Client: The target is an aryl-sulfate sulfotransferase from Alphaproteobacteria, possibly a single domain of it: METAALAPVLDRRPIKRSVTIAGHATSISLEPMFWQGLQALAQEQGRSLASLVAAIDRIRGDNGLPSAIRQVLYARASERSEKRFSALSPIEPGSPPDH

The starting minibinder is: SSDDEDDDGAEEKFRKMYESLKRNRKIYKENADEIIKARRSGPKATRKLLRKLGLSEEDIHYFFFLLSFFSPSQEDLLLAQFKALDN

Structure prediction before any mutation:
């Protein structure tokens, strides 16, 4: 695999991509690590990246969308890196809006 | 209203992770295969290897933070990222 064919995930230069949210193309600029994290989380949840971004957009409140994405990914990374995922399953769908 | 100060705690954690990667980039690049192999053996073996390679405990913490962004099925992607670290 050529390294030039993959954007370096660890590069900090933001990449702008178009994501379709509710039928509208939305342009989002994120560092490659955040795109990687969104992809991993979407895969875990069995949903498209666009669906995941739309869900984050719905719950972000006053945060900008990139900021909300970073916060979600930080929370996930913190839980996984600390192995704090315990058998006390928090209500998986207990968060608000799934739609 | 302004949202200038959103996510400052999360951004700090990511900044520290990038700094840790940058300061250890040669180690990751030169030992990528060995590190991925140690990951298969579990967190204790991985931590032991990383200490032997010269990473501080803070650096090891951020290695596992980074690792959380890759699923177990993305091991080849993670290996490629380490081998592409350079310059």
């Amino acid at each position: 695999m050529e390294t030039a064919a993959l954007a370096p995930v660890l590069d900090r230069r933001p990449i702008k991509r178009s994501v379709t949210i509710a039928g509208h193309a939305t342009s989002i600029s994120l560092e490659p690590m955040f795109w990687q994290g969104l992809q991993a989380l979407a895969q875990e949840q069995g949903r498209s990246l666009a669906s995941l971004v739309a869900a984050i957009d719905r719950i972000r409140g006053d945060n900008g969308l990139p900021s909300a994405i970073r916060q979600v990914l930080y929370a996930r990374a913190s839980e996984r890196s600390e192995k704090r995922f315990s058998a006390l399953s928090p209500i998986e769908p207990g968060s608000p809006p799934d739609h | 209203s302004s949202d200038d100060e959103d996510d400052d705690g999360a951004e700090e954690k990511f900044r520290k992770m990038y700094e840790s990667l940058k300061r250890n980039r040669k180690i990751y690049k030169e030992n990528a295969d060995e590190i991925i192999k140690a990951r298969r053996s579990g967190p204790k073996a991985t931590r032991k290897l990383l200490r032997k390679l010269g990473l501080s405990e803070e650096d090891i913490h951020y290695f596992f933070f980074l690792l959380s962004f890759f699923s177990p099925s993305q091991e080849d992607l993670l290996l490629a990222q380490f081998k592409a670290l350079d310059n």

Consultant: All structures and effects of sequence changes discussed here are computed predictions, not measurements.

Client: Binder F14 rests against target F34 and Y74, while binder F69 touches target M33, G37 and A77. Is F14->W + F69->R likely to reinforce the interaction?

Consultant: No, it is likely undermined, and severely. No reliable binding arrangement emerges. A bulkier ring may crowd one site, or arginine may bury a charge in the other, and the pair cannot separate these possibilities. The starting design remains the current lead.

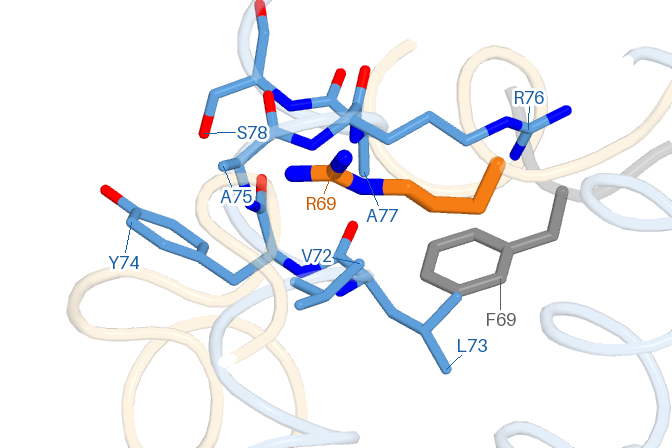
F69->R laid onto the earlier pose near target L73, R76 and A77, with the old side chain gray, the new one orange and target residues blue. In every panel, a dashed line is a polar contact in that particular model; the discussion ignores those that don't recur across predictions.

Client: Binder Y18 lies against target R12 and hydrogen-bonds to E31. Would you predict Y18->F to be affinity-enhancing, affinity-reducing or affinity-neutral?

Consultant: Affinity-neutral, by prediction, so it is not kept. The ring still meets target R12 and adds M33. Losing the hydroxyl removes the bond to E31, which therefore seems dispensable.

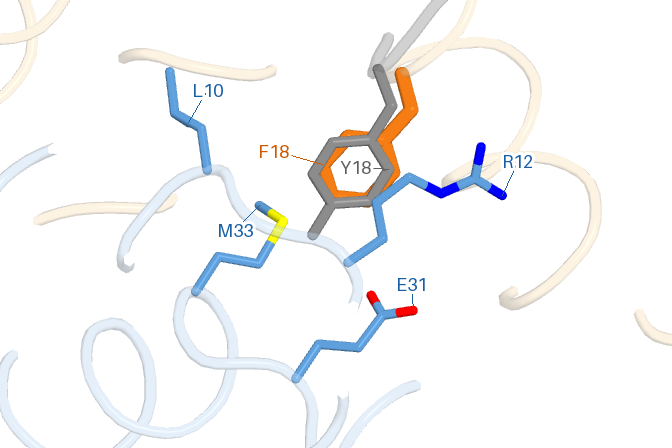
Y18->F with target L10, R12, E31 and M33.

Client: Binder L21 and L85 both touch target L10. What happens to binding in the L21->K + L85->I variant?

Consultant: It likely goes down sharply, with no dependable placement on the target. A charged lysine beside a leucine is a plausible cause, but the differently branched isoleucine could contribute. Both are discarded.

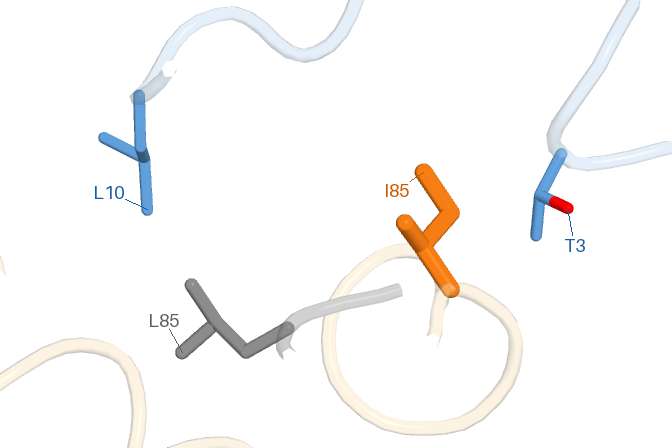
L85->I laid onto the earlier pose, with target T3 and L10.

Client: Back at binder Y18, beside target R12 and E31, is Y18->K likely to reinforce the interaction?

Consultant: No, it is likely undermined, and we keep tyrosine. The complex becomes too uncertain to read contacts from. Since phenylalanine is tolerated, the ring probably matters, and lysine may also be repelled by target R12.

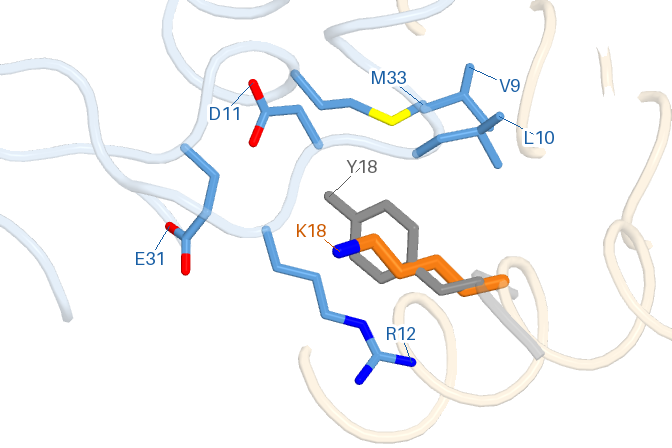
Y18->K with target L10, R12, E31 and M33.

Client: Binder F69 sits among target M33, G37 and A77, with a backbone hydrogen bond to Q36. How would you categorise the predicted effect of F69->T?

Consultant: Affinity-reducing in the prediction, so it is dropped. The binder finds no convincing position. Threonine is probably too short and polar to fill this greasy space between target helices.

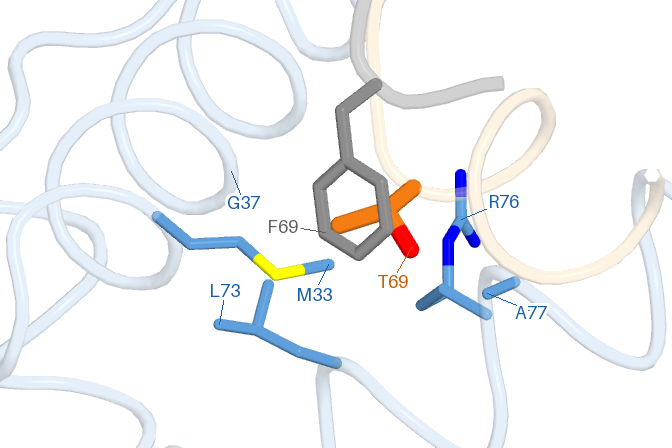
F69->T with target M33, G37, L73 and A77.

Client: Binder A10 touches target Y74, and binder P43 has no stable contact. What happens to binding with A10->P + P43->D?

Consultant: It likely goes up, making this the current lead. Binder P10 settles against target Q71, and binder D43 forms a salt bridge with target R84. Proline often suits the start of a helix, and aspartate complements an arginine, so either could be responsible. The bond from binder Y18 to target E31 disappears along the way.

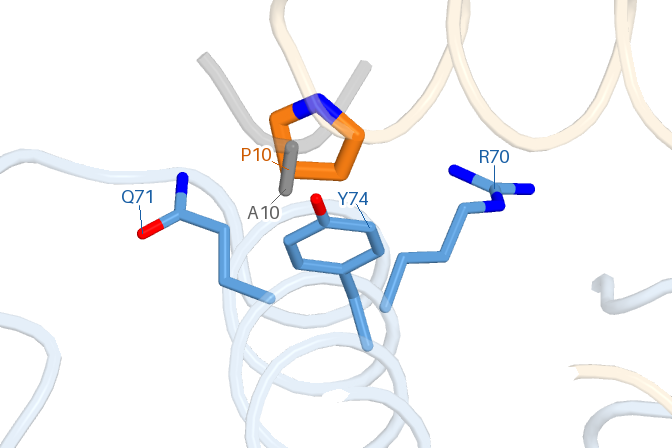
A10->P with target R70, Q71 and Y74.

Client: In that lead, binder R47 makes no lasting contact, F69 touches target M33, F34, G37, L73 and A77, and binder Q81 touches target A7. Is R47->Y + F69->M + Q81->N likely to reinforce the interaction?

Consultant: Yes, likely reinforced, and all three enter the current lead. Binder Y47 reaches target F85 and L88, M69 retains target M33, L73 and A77, and N81 meets target L6. Tyrosine may help by covering more hydrophobic surface, while methionine preserves a long nonpolar side chain. Their individual shares are unresolved.

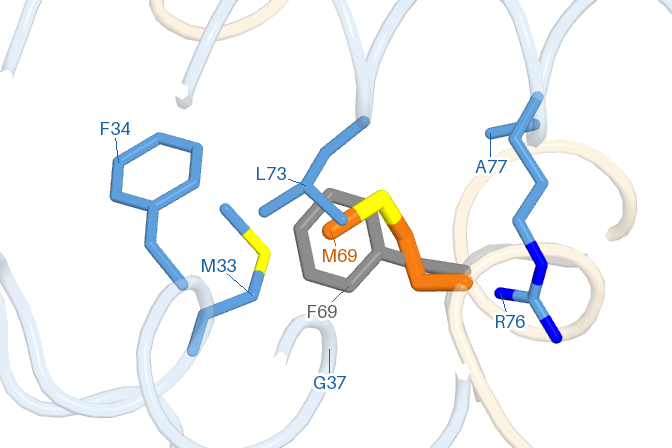
F69->M with target M33, F34, L73 and A77.

Client: Binder L77, in the fourth helix, has no consistent contact with the target. Which predicted category fits L77->E?

Consultant: It is predicted to be affinity-enhancing and becomes the current lead. Glutamate makes no consistent contact either, though elsewhere binder Y18, F64 and F70 pick up target L10, L88 and M33, respectively. The effect may be indirect, perhaps because an exposed position suits a charged residue.

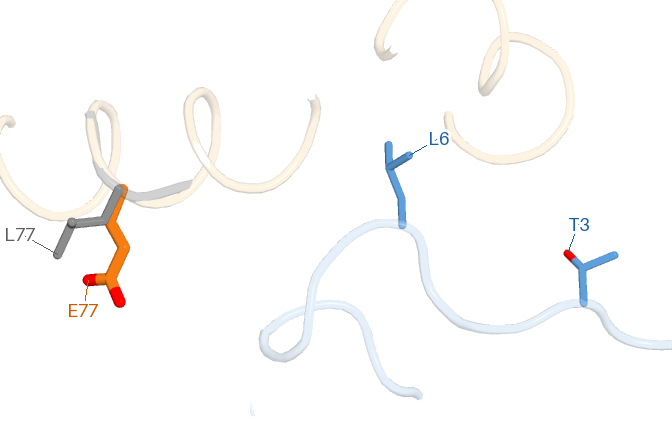
L77->E with target T3 and L6.

Client: Binder H61 touches target F85. Binder S68 contacts target A77, R80 and S81, and M69 sits among target M33, F34, L73 and A77. What happens to binding with H61->L + S68->G + M69->F?

Consultant: It likely stays put, so the current lead stands. Leucine still touches target F85, glycine retains only a backbone bond to target R80, and phenylalanine adds target Y74. Each replacement may be tolerated, or gains and losses may cancel.

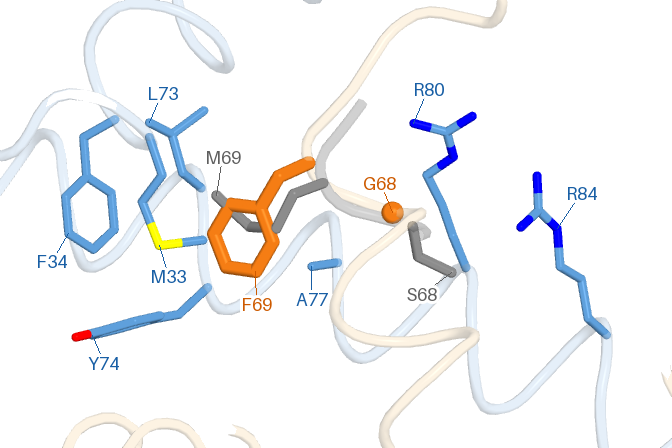
M69->F and S68->G with target M33, F34, Y74, A77 and R80.

Client: Binder F65 lies across target Y74, A77 and S78. Is F65->L likely to reinforce the interaction?

Consultant: No, it is likely left as is, and phenylalanine stays. Leucine covers the same residues, with an added backbone hydrogen bond to target S81. Hydrophobic bulk seems sufficient here, even without a ring.

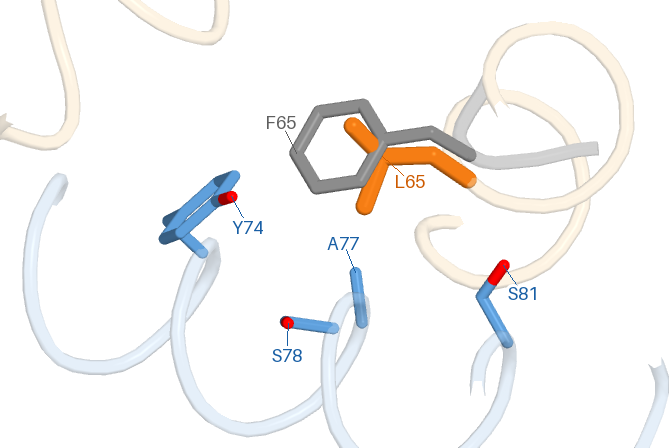
F65->L with target Y74, A77, S78 and S81.

Client: Binder I60 only grazes target F85. How would you classify the expected effect of I60->L?

Consultant: It is expected to be affinity-reducing, and is set aside. Leucine grazes target F85 too, while distant binder Y18 loses target L10. The local contacts do not explain the decline, though altered branching might disturb the binder's own packing.

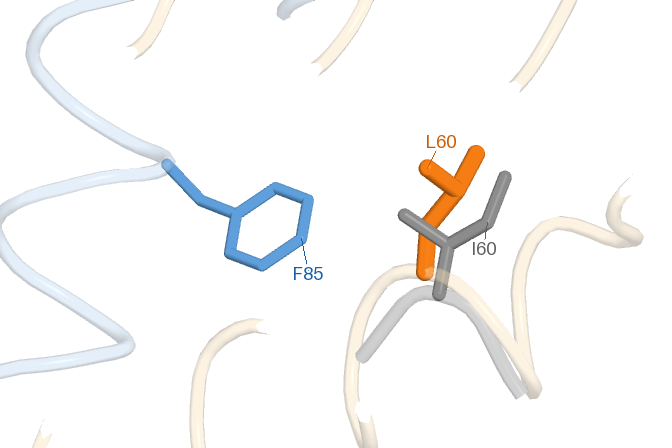
I60->L with target F85.

Client: Binder P10 meets target R70, Q71 and Y74, with a backbone bond to Y74. Binder K13 also touches that tyrosine, and S71 just brushes target A40. What happens to binding with P10->I + K13->I + S71->Y?

Consultant: It likely goes down a long way, so none is kept. The isoleucines touch the same target residues, but the backbone bond is gone. Binder Y71 spreads over target A40, Q43 and E44, while neighbouring binder F70 loses target M33. The first helix may be unsettled or the loop displaced, but no single replacement can be blamed.

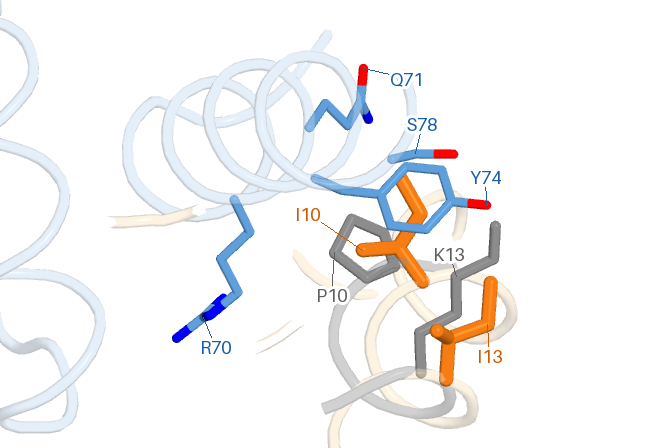
P10->I and K13->I with target R70, Q71 and Y74.

Client: Binder L85, near the end of the chain, now rests on target L6. Is L85->R likely to reinforce the interaction?

Consultant: No, likely undermined, so leucine stays. Arginine holds no stable contact, and binder F70 loses target V9, despite some new contacts elsewhere. A charged side chain probably suits this nonpolar stretch of the target poorly.

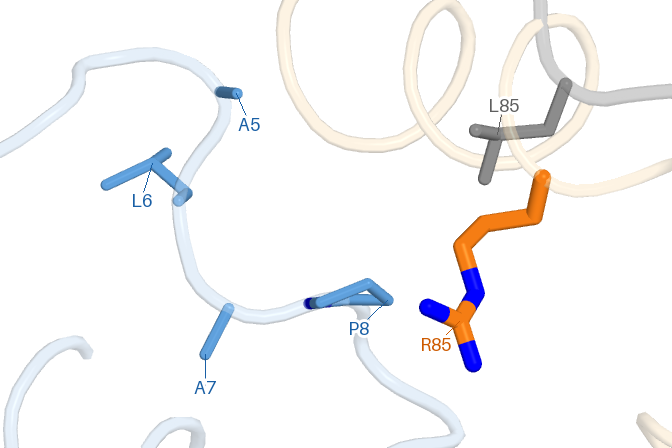
L85->R with target A5, L6, A7 and P8.

Client: Binder I36, in the first helix, has no regular target partner. Is I36->L predicted to enhance affinity, reduce it or be neutral?

Consultant: The prediction is affinity-enhancing, and this candidate becomes the current lead. Leucine has no regular partner either, so contacts offer no explanation. It generally favors helices more than isoleucine does, which might steady the fold at this spot.

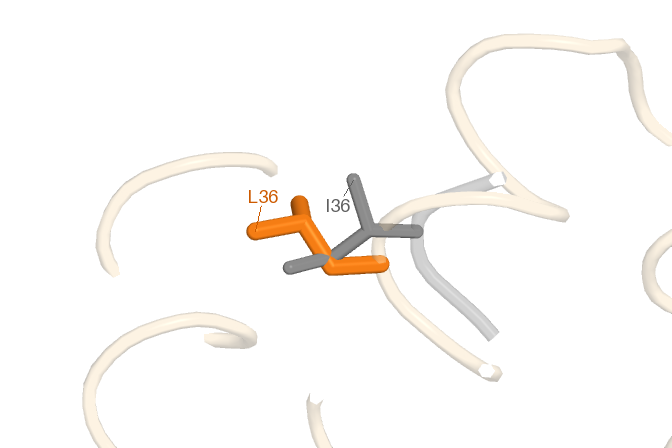
I36->L, with no target residue close enough to be drawn.

Client: Binder L66 and L78 both lean on target L10. What happens to binding with L66->F + L78->I?

Consultant: It likely stays put, and neither is adopted. Binder F66 spans target V9, L10 and M33, but I78 loses contact, and binder R25 and Y28 leave target L6. The wider reach of the ring may be offset by those losses.

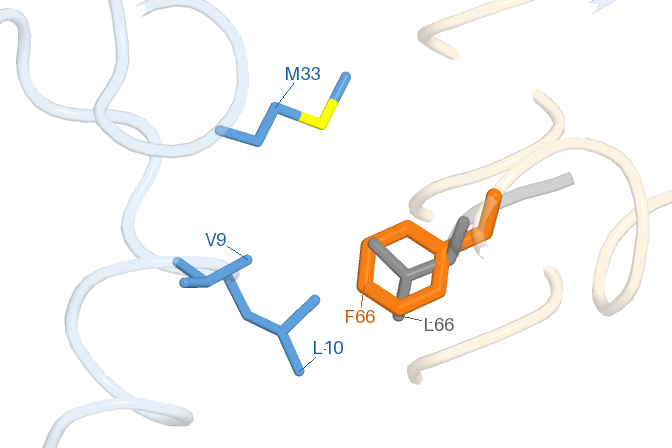
L66->F with target V9, L10 and M33.

Client: Binder H61 touches target F85, L66 touches target L10, and S68 contacts target A77, R80 and S81. Is H61->K + L66->F + S68->G likely to reinforce the interaction?

Consultant: No, it is likely undermined badly, and the current lead holds. The binder shifts position. Its K61 still touches target F85, F66 meets only target V9, and G68 keeps just the backbone bond to target R80. The latter two replacements each appear in neutral candidates, which casts suspicion on lysine, although the combination itself may be at fault.

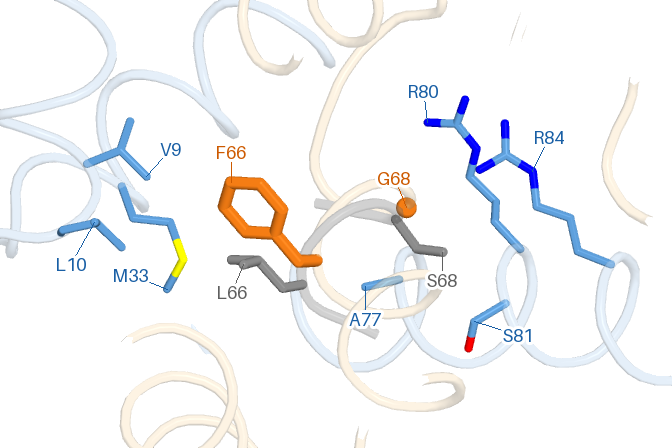
S68->G and L66->F with target V9, L10, A77, R80 and S81.

Client: Which design comes out best overall?

Consultant: The current lead, carrying A10->P + I36->L + P43->D + R47->Y + F69->M + L77->E + Q81->N. It is predicted to bind far better than the start, with a confidently modelled interface. Its sequence is: SSDDEDDDGPEEKFRKMYESLKRNRKIYKENADEILKARRSGDKATYKLLRKLGLSEEDIHYFFFLLSMFSPSQEDELLANFKALDN

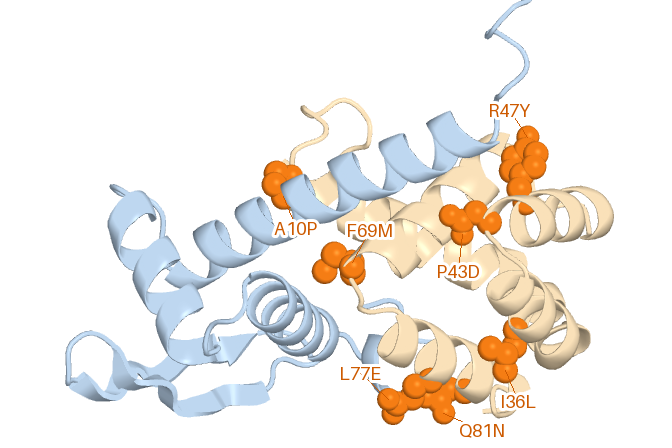
The whole final complex, with the target pale blue, the binder pale orange and side chains that differ from the start as orange spheres.

Client: What does this target want from a binder?

Consultant: The predictions favor broad hydrophobic coverage. At the centre, target M33, F34, L73, Y74 and A77 are covered by binder F14, M17, F65 and M69. Position 69 suits a large nonpolar side chain, methionine or phenylalanine, and position 65 accepts phenylalanine or leucine. Binder position 18 needs an aromatic ring beside target R12, with the hydroxyl optional.

On one flank, target L6 and L10 are met by nonpolar binder residues, including L21, L66, L78 and L85. On the other, target F85 and L88 take binder Y47, and target R84 pairs with binder D43. Those two replacements, like binder P10, are supported only in combination. Away from direct contact, the predictions favor binder L36 and E77.

They argue against lysine at binder position 18, threonine at 69, arginine at 85 and leucine at 60. More tentatively, avoid positive charges at 21, 61 and 69, where the binder faces nonpolar target surface.